# Mutating a minibinder against PrtN

The target is the pyocin activator protein PrtN, from Pseudomonadaceae.

Target sequence: MSHANQRELRLPPAPRAQTVELLFRTFGDVLVPVDRLREQYFDKLNDDNFTRALRELRVLLPVTKLDPSAKGTKFVDIRHLAVLIDTQADAADAELAEKIYPTEQEEQP

Starting binder sequence: SSANIYEVKNIFMSAMNDDDDYHEFIKDLSDDEESLDKALKKLARRSKRAKSYLKDPENVKDFKEYLRLVKRNFQ

Modelled complex:
Amino acid sequence: MSHANQRELRLPPAPRAQTVELLFRTFGDVLVPVDRLREQYFDKLNDDNFTRALRELRVLLPVTKLDPSAKGTKFVDIRHLAVLIDTQADAADAELAEKIYPTEQEEQP
Amino acid sequence: SSANIYEVKNIFMSAMNDDDDYHEFIKDLSDDEESLDKALKKLARRSKRAKSYLKDPENVKDFKEYLRLVKRNFQ
């Protein structure tokens, strides 16, 4: 029994190499503990709320565990974080472009 | 032609006023086709961005899959 029936969302594009390099310079590792990620970019959310946001897909970041046990530390791979950053930057670019060069769009019949 | 999950999420969140609106929207959602169709009509009424995106049948499929994923993981 398959879910999706060949109707699936596309995987995120590969990140830009420069973003990955800058994240490595920021964090010093390929894997960033979730609590450090929260402190750096999501400091308005407490630990429980950030964990819930990841679980509920409100923040779309894959979570990596090297120790599969329930108590194992949760990480985010900087390559996945880079995809999120690049995607949101591109979305912000598009939003600004619409304000500068608005396309006249009328509701079509 | 195709969009990643982040594009769909950004469009969905742009149609939400705040966290309470988001919770009520997802709480009222069922994963059957009629509920999903009604939800998409609500989104198209709230947001020109969503309305434009949903003109493409493939984007409708992507949005429904996204809503199913979010509902499945909603606590």

All structures and binding outcomes here are computed predictions, and none comes from an experiment.

## Design 1: K27E and Y66M

The binder's K27, on helix 2, makes no lasting target contact, while Y66, on helix 5, grazes target L9. With K27E and Y66M, the binder likely ranks alongside the starting design in predicted binding. Methionine settles against L9, a reasonable hydrophobic pairing, but binder S2 loses its hydrogen bond to target R10, perhaps cancelling any benefit. The start remains the incumbent, the design on which the next mutations are made.

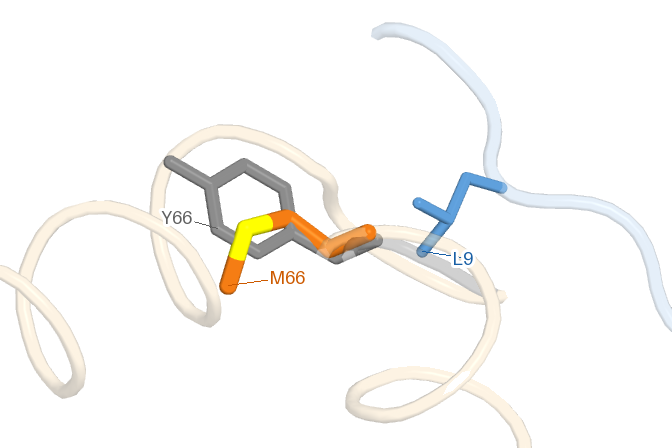
Y66M beside target L9, with the old side chain gray, the new one orange and target residues blue. These views use one predicted model apiece and draw its polar contacts as dashes; a bond that most other predictions lack is treated as absent in the text.

## Design 2: D62E and Q75E

On helix 5, D62 rests against target L9, and the binder's terminal Q75 makes a backbone hydrogen bond to target E56. This variant's predicted engagement with the target remains steady. E75 keeps that bond and adds a salt bridge to target R55, but also lies near the like charge of E56, which may offset the attraction. E62 only brushes target E8 and L9. Neither mutation is kept.

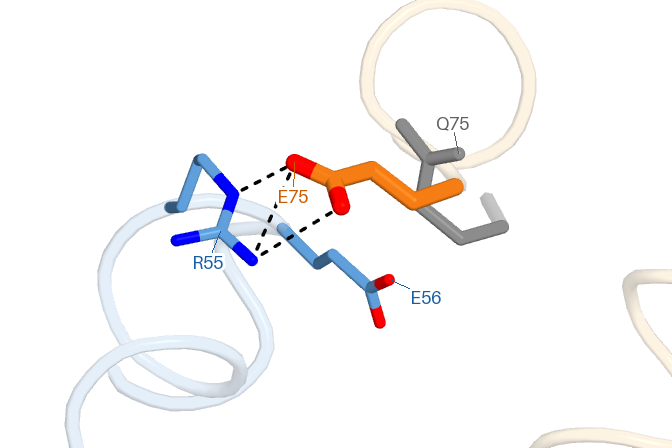
Q75E with target R55 and E56.

## Design 3: K61D and N73K

Both positions lie on helix 5, where K61 has no steady partner and N73 leans on target E56 and L57. The pair appears detrimental to predicted binding and is dropped. The binder cannot be placed reliably, so there are no new contacts to interpret, and neither mutation can be singled out.

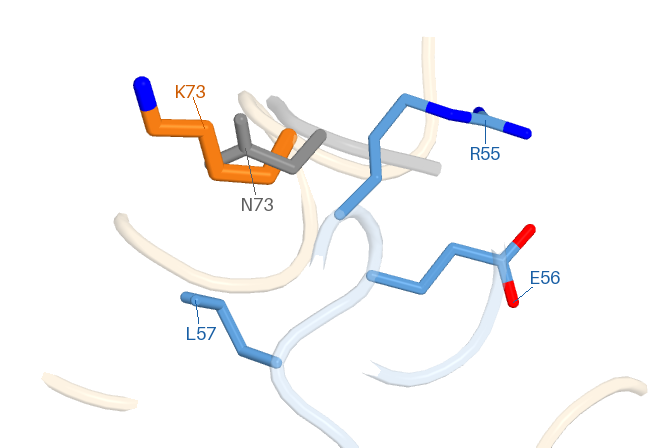
N73K with target R55, E56 and L57.

## Design 4: I5W, E65N and Q75Y

I5, on helix 1, sits against target L9 and L60. E65, on helix 5, also touches L9, and the binder's Q75 has its backbone bond to target E56. The variant is modelled as a compromised binder and is set aside. Its placement is uncertain. Tryptophan may be too bulky for those leucines, although the other mutations could equally be responsible.

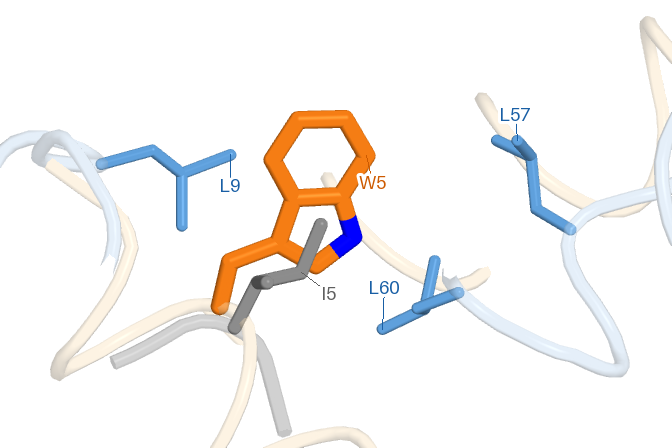
I5W with target L9, L57 and L60.

## Design 5: K9E, Y22R and K55L

On helix 1, binder K9 hydrogen-bonds to the backbone of target R58 and lies along R58 and L60. Y22, on helix 2, also meets R58, while K55, on helix 4, has no stable contact. With these mutations, the binder ends up with worse predicted binding, and the incumbent stands. No dependable pose emerges. An arginine facing target R58 could be repelled, but that is only one possible cause.

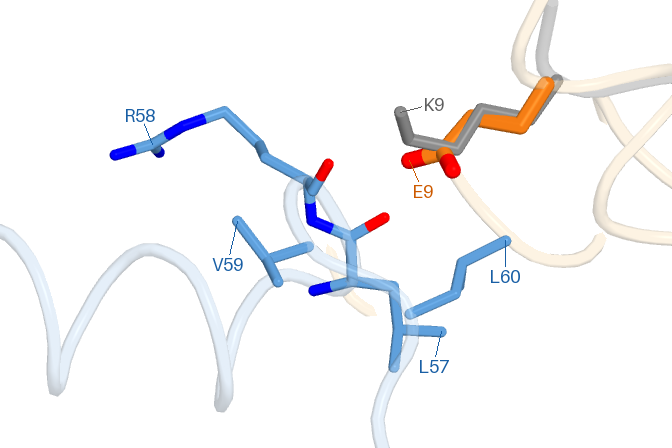
K9E with target L57, R58, V59 and L60.

## Design 6: Y6W and Q75W

Y6, on helix 1, covers target P12, L60, L84 and T87 and hydrogen-bonds to the L60 backbone. Binder Q75 bonds to target E56. With both tryptophans, the binder is predicted to rank level with the incumbent, which stays. W6 covers a similar patch, trading target L84 for V83 and giving up the hydrogen bond, while W75 exchanges its bond for contact with target R55. The largely nonpolar patch seems to accept either aromatic ring.

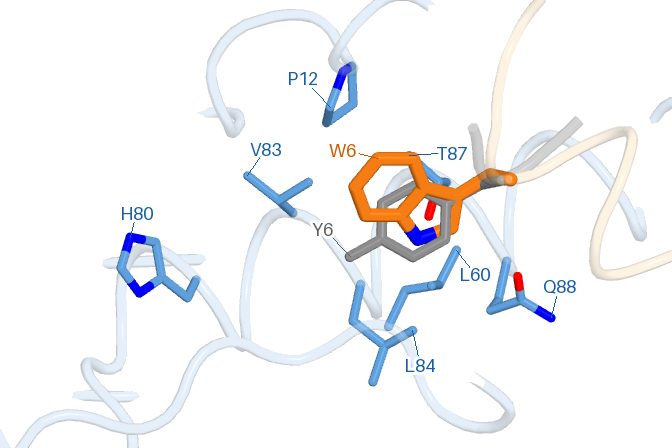
Y6W among target P12, L60, H80, V83, L84, T87 and Q88.

## Design 7: D62L

Here the helix 5 aspartate that touches target L9 becomes leucine. Modelled engagement holds steady, and the mutation is not retained. L62 contacts target E8 and L9, while binder S2 stops resting on target R10. Pairing leucines looks attractive, yet extra hydrophobicity here seems to bring no net reward.

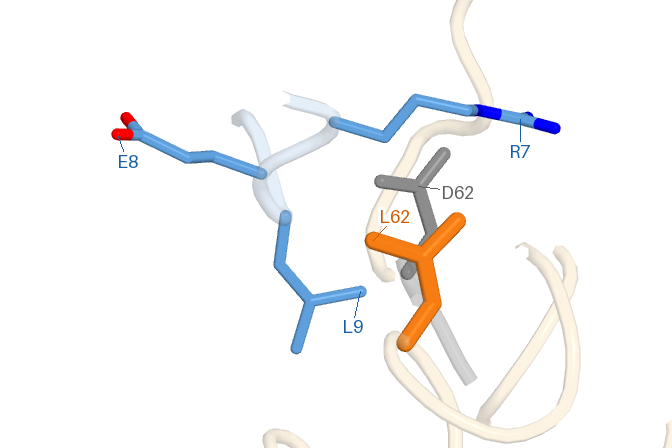
D62L with target R7, E8 and L9.

## Design 8: A3G

A3, in the binder's opening loop, just reaches target R10. A3G appears inconsequential for predicted binding and is left behind. Glycine makes a main-chain hydrogen bond with the R10 backbone, plausibly through its added flexibility, but binder Q75 loses its backbone bond to target E56.

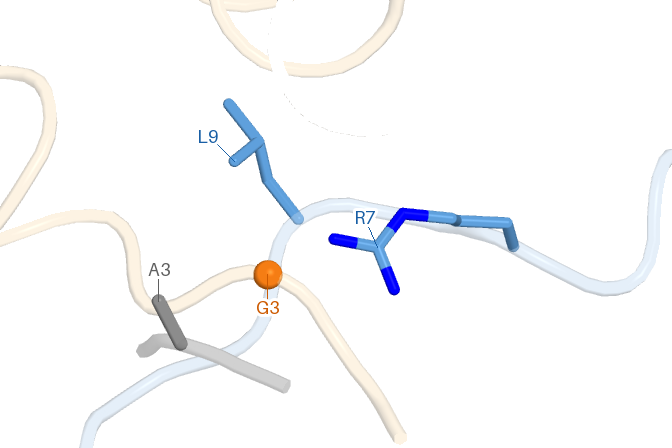
A3G with target R7 and L9.

## Design 9: K9N, L40V and K61E

Binder K9 lies against target R58 and L60 and bonds to the R58 backbone. Neither L40, on helix 3, nor K61, on helix 5, has a steady target contact. The variant is modelled as an improved binder and becomes the incumbent.

N9 keeps the L60 contact and now hydrogen-bonds to the backbone of target L57. E61 meets target R7, while V40 stays off the interface. Binder N4, N10 and M13 gain packing against target R10, Q88 and R58, respectively, although some contacts go, including binder Y6's hydrogen bond. The shorter asparagine may let helix 1 seat better, and glutamate may suit the positive R7, but the credit cannot be divided.

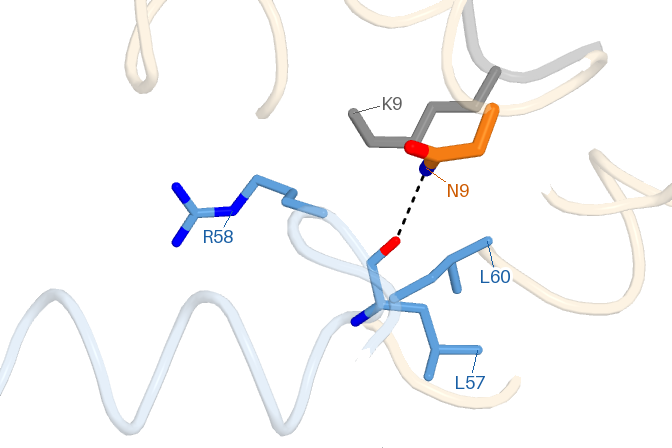
K9N with target L57, R58 and L60.

## Design 10: D19V

D19, on helix 2, forms a salt bridge with target R58. After D19V, the binder ends up binding better in the prediction, so valine is carried forward. V19 nestles against R58, with no contact changes elsewhere. Arginine offers an aliphatic stem as well as a charge, and covering it may be worth more than a salt bridge that must compete with water.

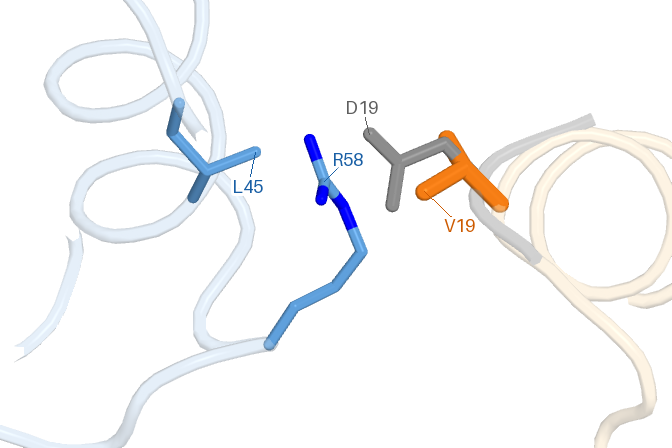
D19V with target L45 and R58.

## Design 11: Y22F and N73F

In the incumbent, Y22 rests on target R58 and hydrogen-bonds to the backbone of target E56, while binder N73 touches target L57. With both phenylalanines, the binder is predicted to rank below the incumbent, and the pair is rejected. F22 contacts E56 and R58 without the hydrogen bond. F73 meets L57, but binder L69 loses its own contact there. The larger ring at 73 may displace that neighbour, though this design does not separate the mutations.

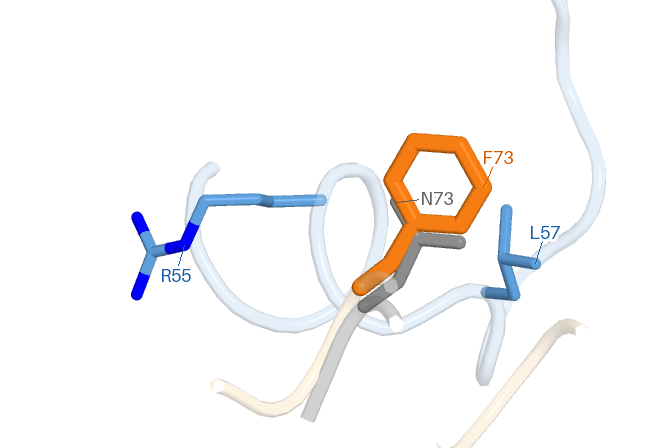
N73F with target R55 and L57.

## Design 12: N9P and F74M

Binder N9 bonds to the target's L57 backbone and touches L60, while F74, in the binder's tail, skims target R55 and E56. Predicted engagement fades sharply, and the variant is discarded. P9 still touches L60 but cannot donate a hydrogen bond, and M74 lies against E56. Despite new contacts elsewhere, binder I5 leaves target L9, and binder S2 and N4 lose contacts with target R10. Proline probably distorts helix 1, though methionine may share the blame.

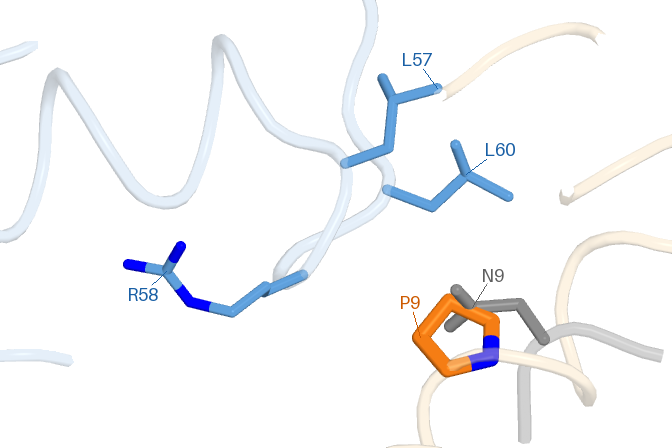
N9P with target L57, R58 and L60.

## Design 13: Y22D

This mutation removes the helix 2 tyrosine that covers target R58 and bonds to the target's E56 backbone. Y22D appears severely detrimental to predicted binding and is not kept. Aspartate does form a salt bridge with R58, but the E56 bond disappears, binder V19 leaves R58, and binder N9 loses its bond to target L57. Charge pairing seems a poor substitute for the ring's broad surface.

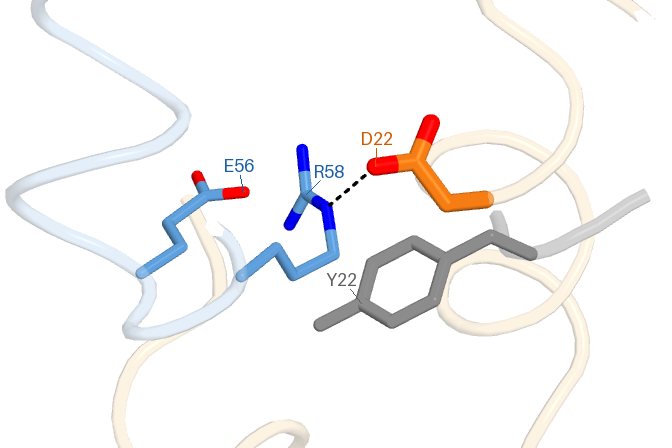
Y22D with target E56 and R58.

## Design 14: H23Y and V70I

H23, on helix 2, hydrogen-bonds to target E56, which V70, on helix 5, touches only lightly. The variant is modelled as a badly compromised binder, so the incumbent holds. Y23 bonds to target E56 and R58, and I70 reaches target L57. However, binder Y22 loses its bond to E56, and binder S2 trades target R10 for R7. Enlarging both side chains may crowd this part of the interface, however promising the new bonds look.

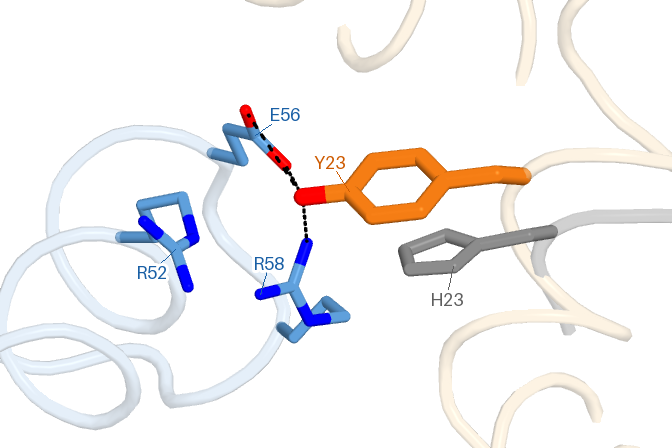
H23Y with target R52, E56 and R58.

## Design 15: I5L

On helix 1, I5 fits against target L9 and L60 and shares a backbone hydrogen bond with target R10. As for I5L, the binder ends up with far worse predicted binding, and isoleucine stays. Leucine preserves those interactions and adds packing against R10, while binder N4 and N10 lose packing against target R10 and Q88. The contacts do not readily explain so large a drop; the site may need isoleucine's particular branching.

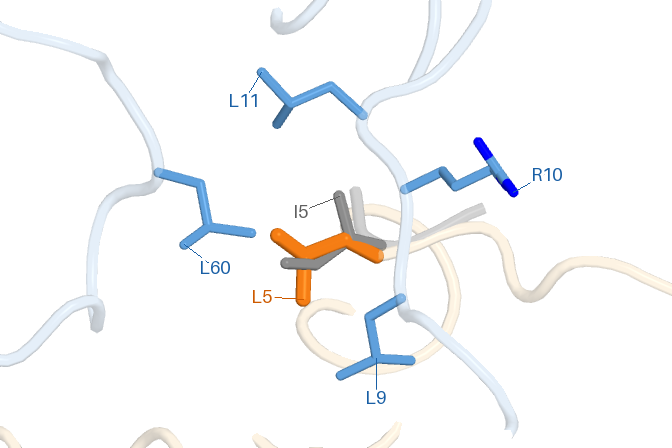
I5L with target L9, R10, L11 and L60.

## Design 16: Y22F and E65A

Binder Y22 lies on target R58 and bonds to the target's E56 backbone, while E65, on helix 5, contacts target R7 and L9. With Y22F and E65A, the binder is predicted to rank above the incumbent and replaces it.

F22 lies against E56 and R58, A65 retains R7 and L9, and binder D62 gains packing against R7. The tyrosine hydroxyl seems dispensable here, and trimming position 65 may give R7 room. Neither mutation is tested alone, but the result casts more suspicion on N73F in design 11.

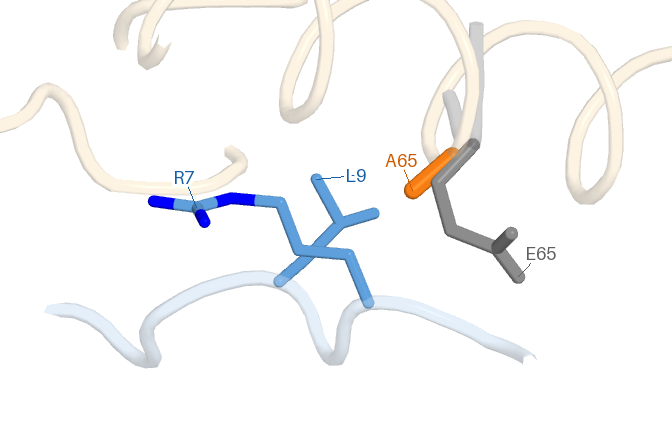
E65A with target R7 and L9.

## Design 17: I11V

Binder I11 belongs to helix 1 but has no persistent target contact. The I11V variant's predicted engagement fades, and it is dropped. Valine likewise stays off the interface, yet binder N4 loses target R10 and binder Y6 regains its bond to the target's L60 backbone. The effect is presumably indirect, perhaps through looser support for helix 1.

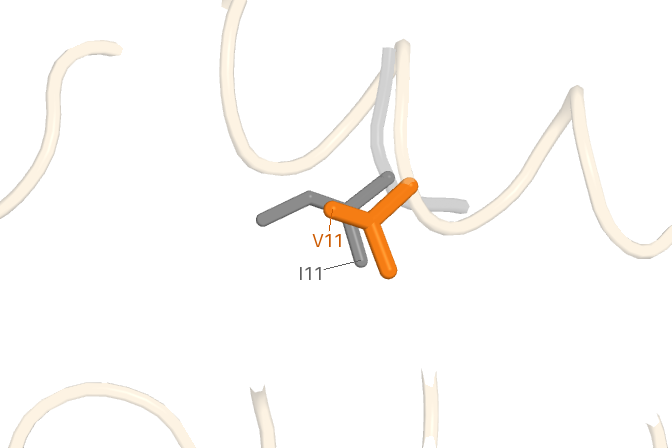
I11V, with no target residue near enough to be drawn.

## Design 18: F74M

In the incumbent's tail, F74 now rests against target E56. F74M appears detrimental to predicted binding, so phenylalanine remains. Methionine touches the same residue, and binder Y6 picks up its bond to target L60, so the contacts offer little explanation. A rigid ring may hold the tail better than a flexible chain.

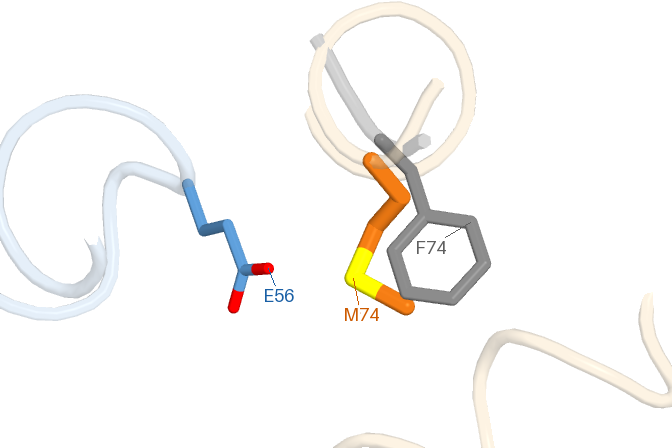
F74M with target E56.

## Design 19: N4V, F22E and D62E

N4, in the opening loop, touches target R10 and P12. F22, on helix 2, covers target E56 and R58, and D62, on helix 5, forms a salt bridge with target R7. The variant is modelled as a much poorer binder and is rejected.

The pose shifts, leaving V4 and E62 without steady contacts. Binder I5 loses target L9 and R10, and binder Y6 loses target P12. E22 forms a salt bridge with R58, echoing Y22D and again suggesting that an acid cannot replace the ring, although the other mutations may contribute.

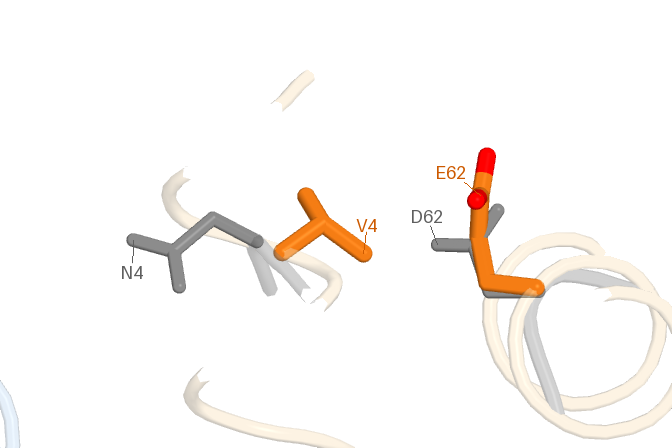
N4V and D62E, with the old binder laid onto the new pose and no target residue near enough to be drawn.

## The final design

The best overall is design 16, which carries K9N, D19V, Y22F, L40V, K61E and E65A. It is predicted to bind far better than the start, with a confidently modelled interface.

Final sequence: SSANIYEVNNIFMSAMNDVDDFHEFIKDLSDDEESLDKAVKKLARRSKRAKSYLKDPENVEDFKAYLRLVKRNFQ

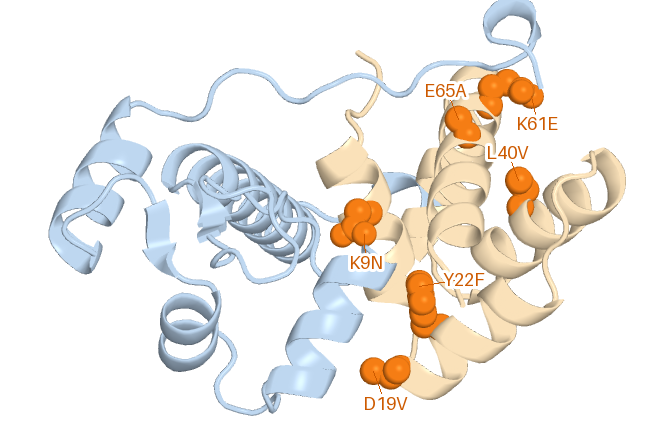
The final complex, with the target pale blue, the binder pale orange and side chains that differ from the start as orange spheres.

## What PrtN wants from a binder

The predictions favor a closely fitted helix 1. Binder position 5 prefers isoleucine against target L9 and L60, where even leucine fares badly. Position 6 presents an aromatic ring to the target patch of P12, L60, V83, L84 and T87. Asparagines at binder positions 9 and 10 supply hydrogen bonds to the target's L57 backbone and Q88, although N9 arrives only alongside other mutations.

Around target R58, the predictions favor nonpolar cover, with valine at binder position 19 and an aromatic ring at 22. Beside target E56, the best design keeps binder H23 and F74. Acidic residues find their place on helix 5, where binder E58, E61 and D62 gather around target R7, next to the small A65.

The models argue against acids at binder position 22, shortening I11 and replacing F74 with methionine. Less directly, because these come in combinations, they disfavor proline at 9 and added bulk at 23, 70 or 73. A new salt bridge or hydrogen bond does not by itself promise better predicted binding, particularly when the surrounding contacts are disturbed.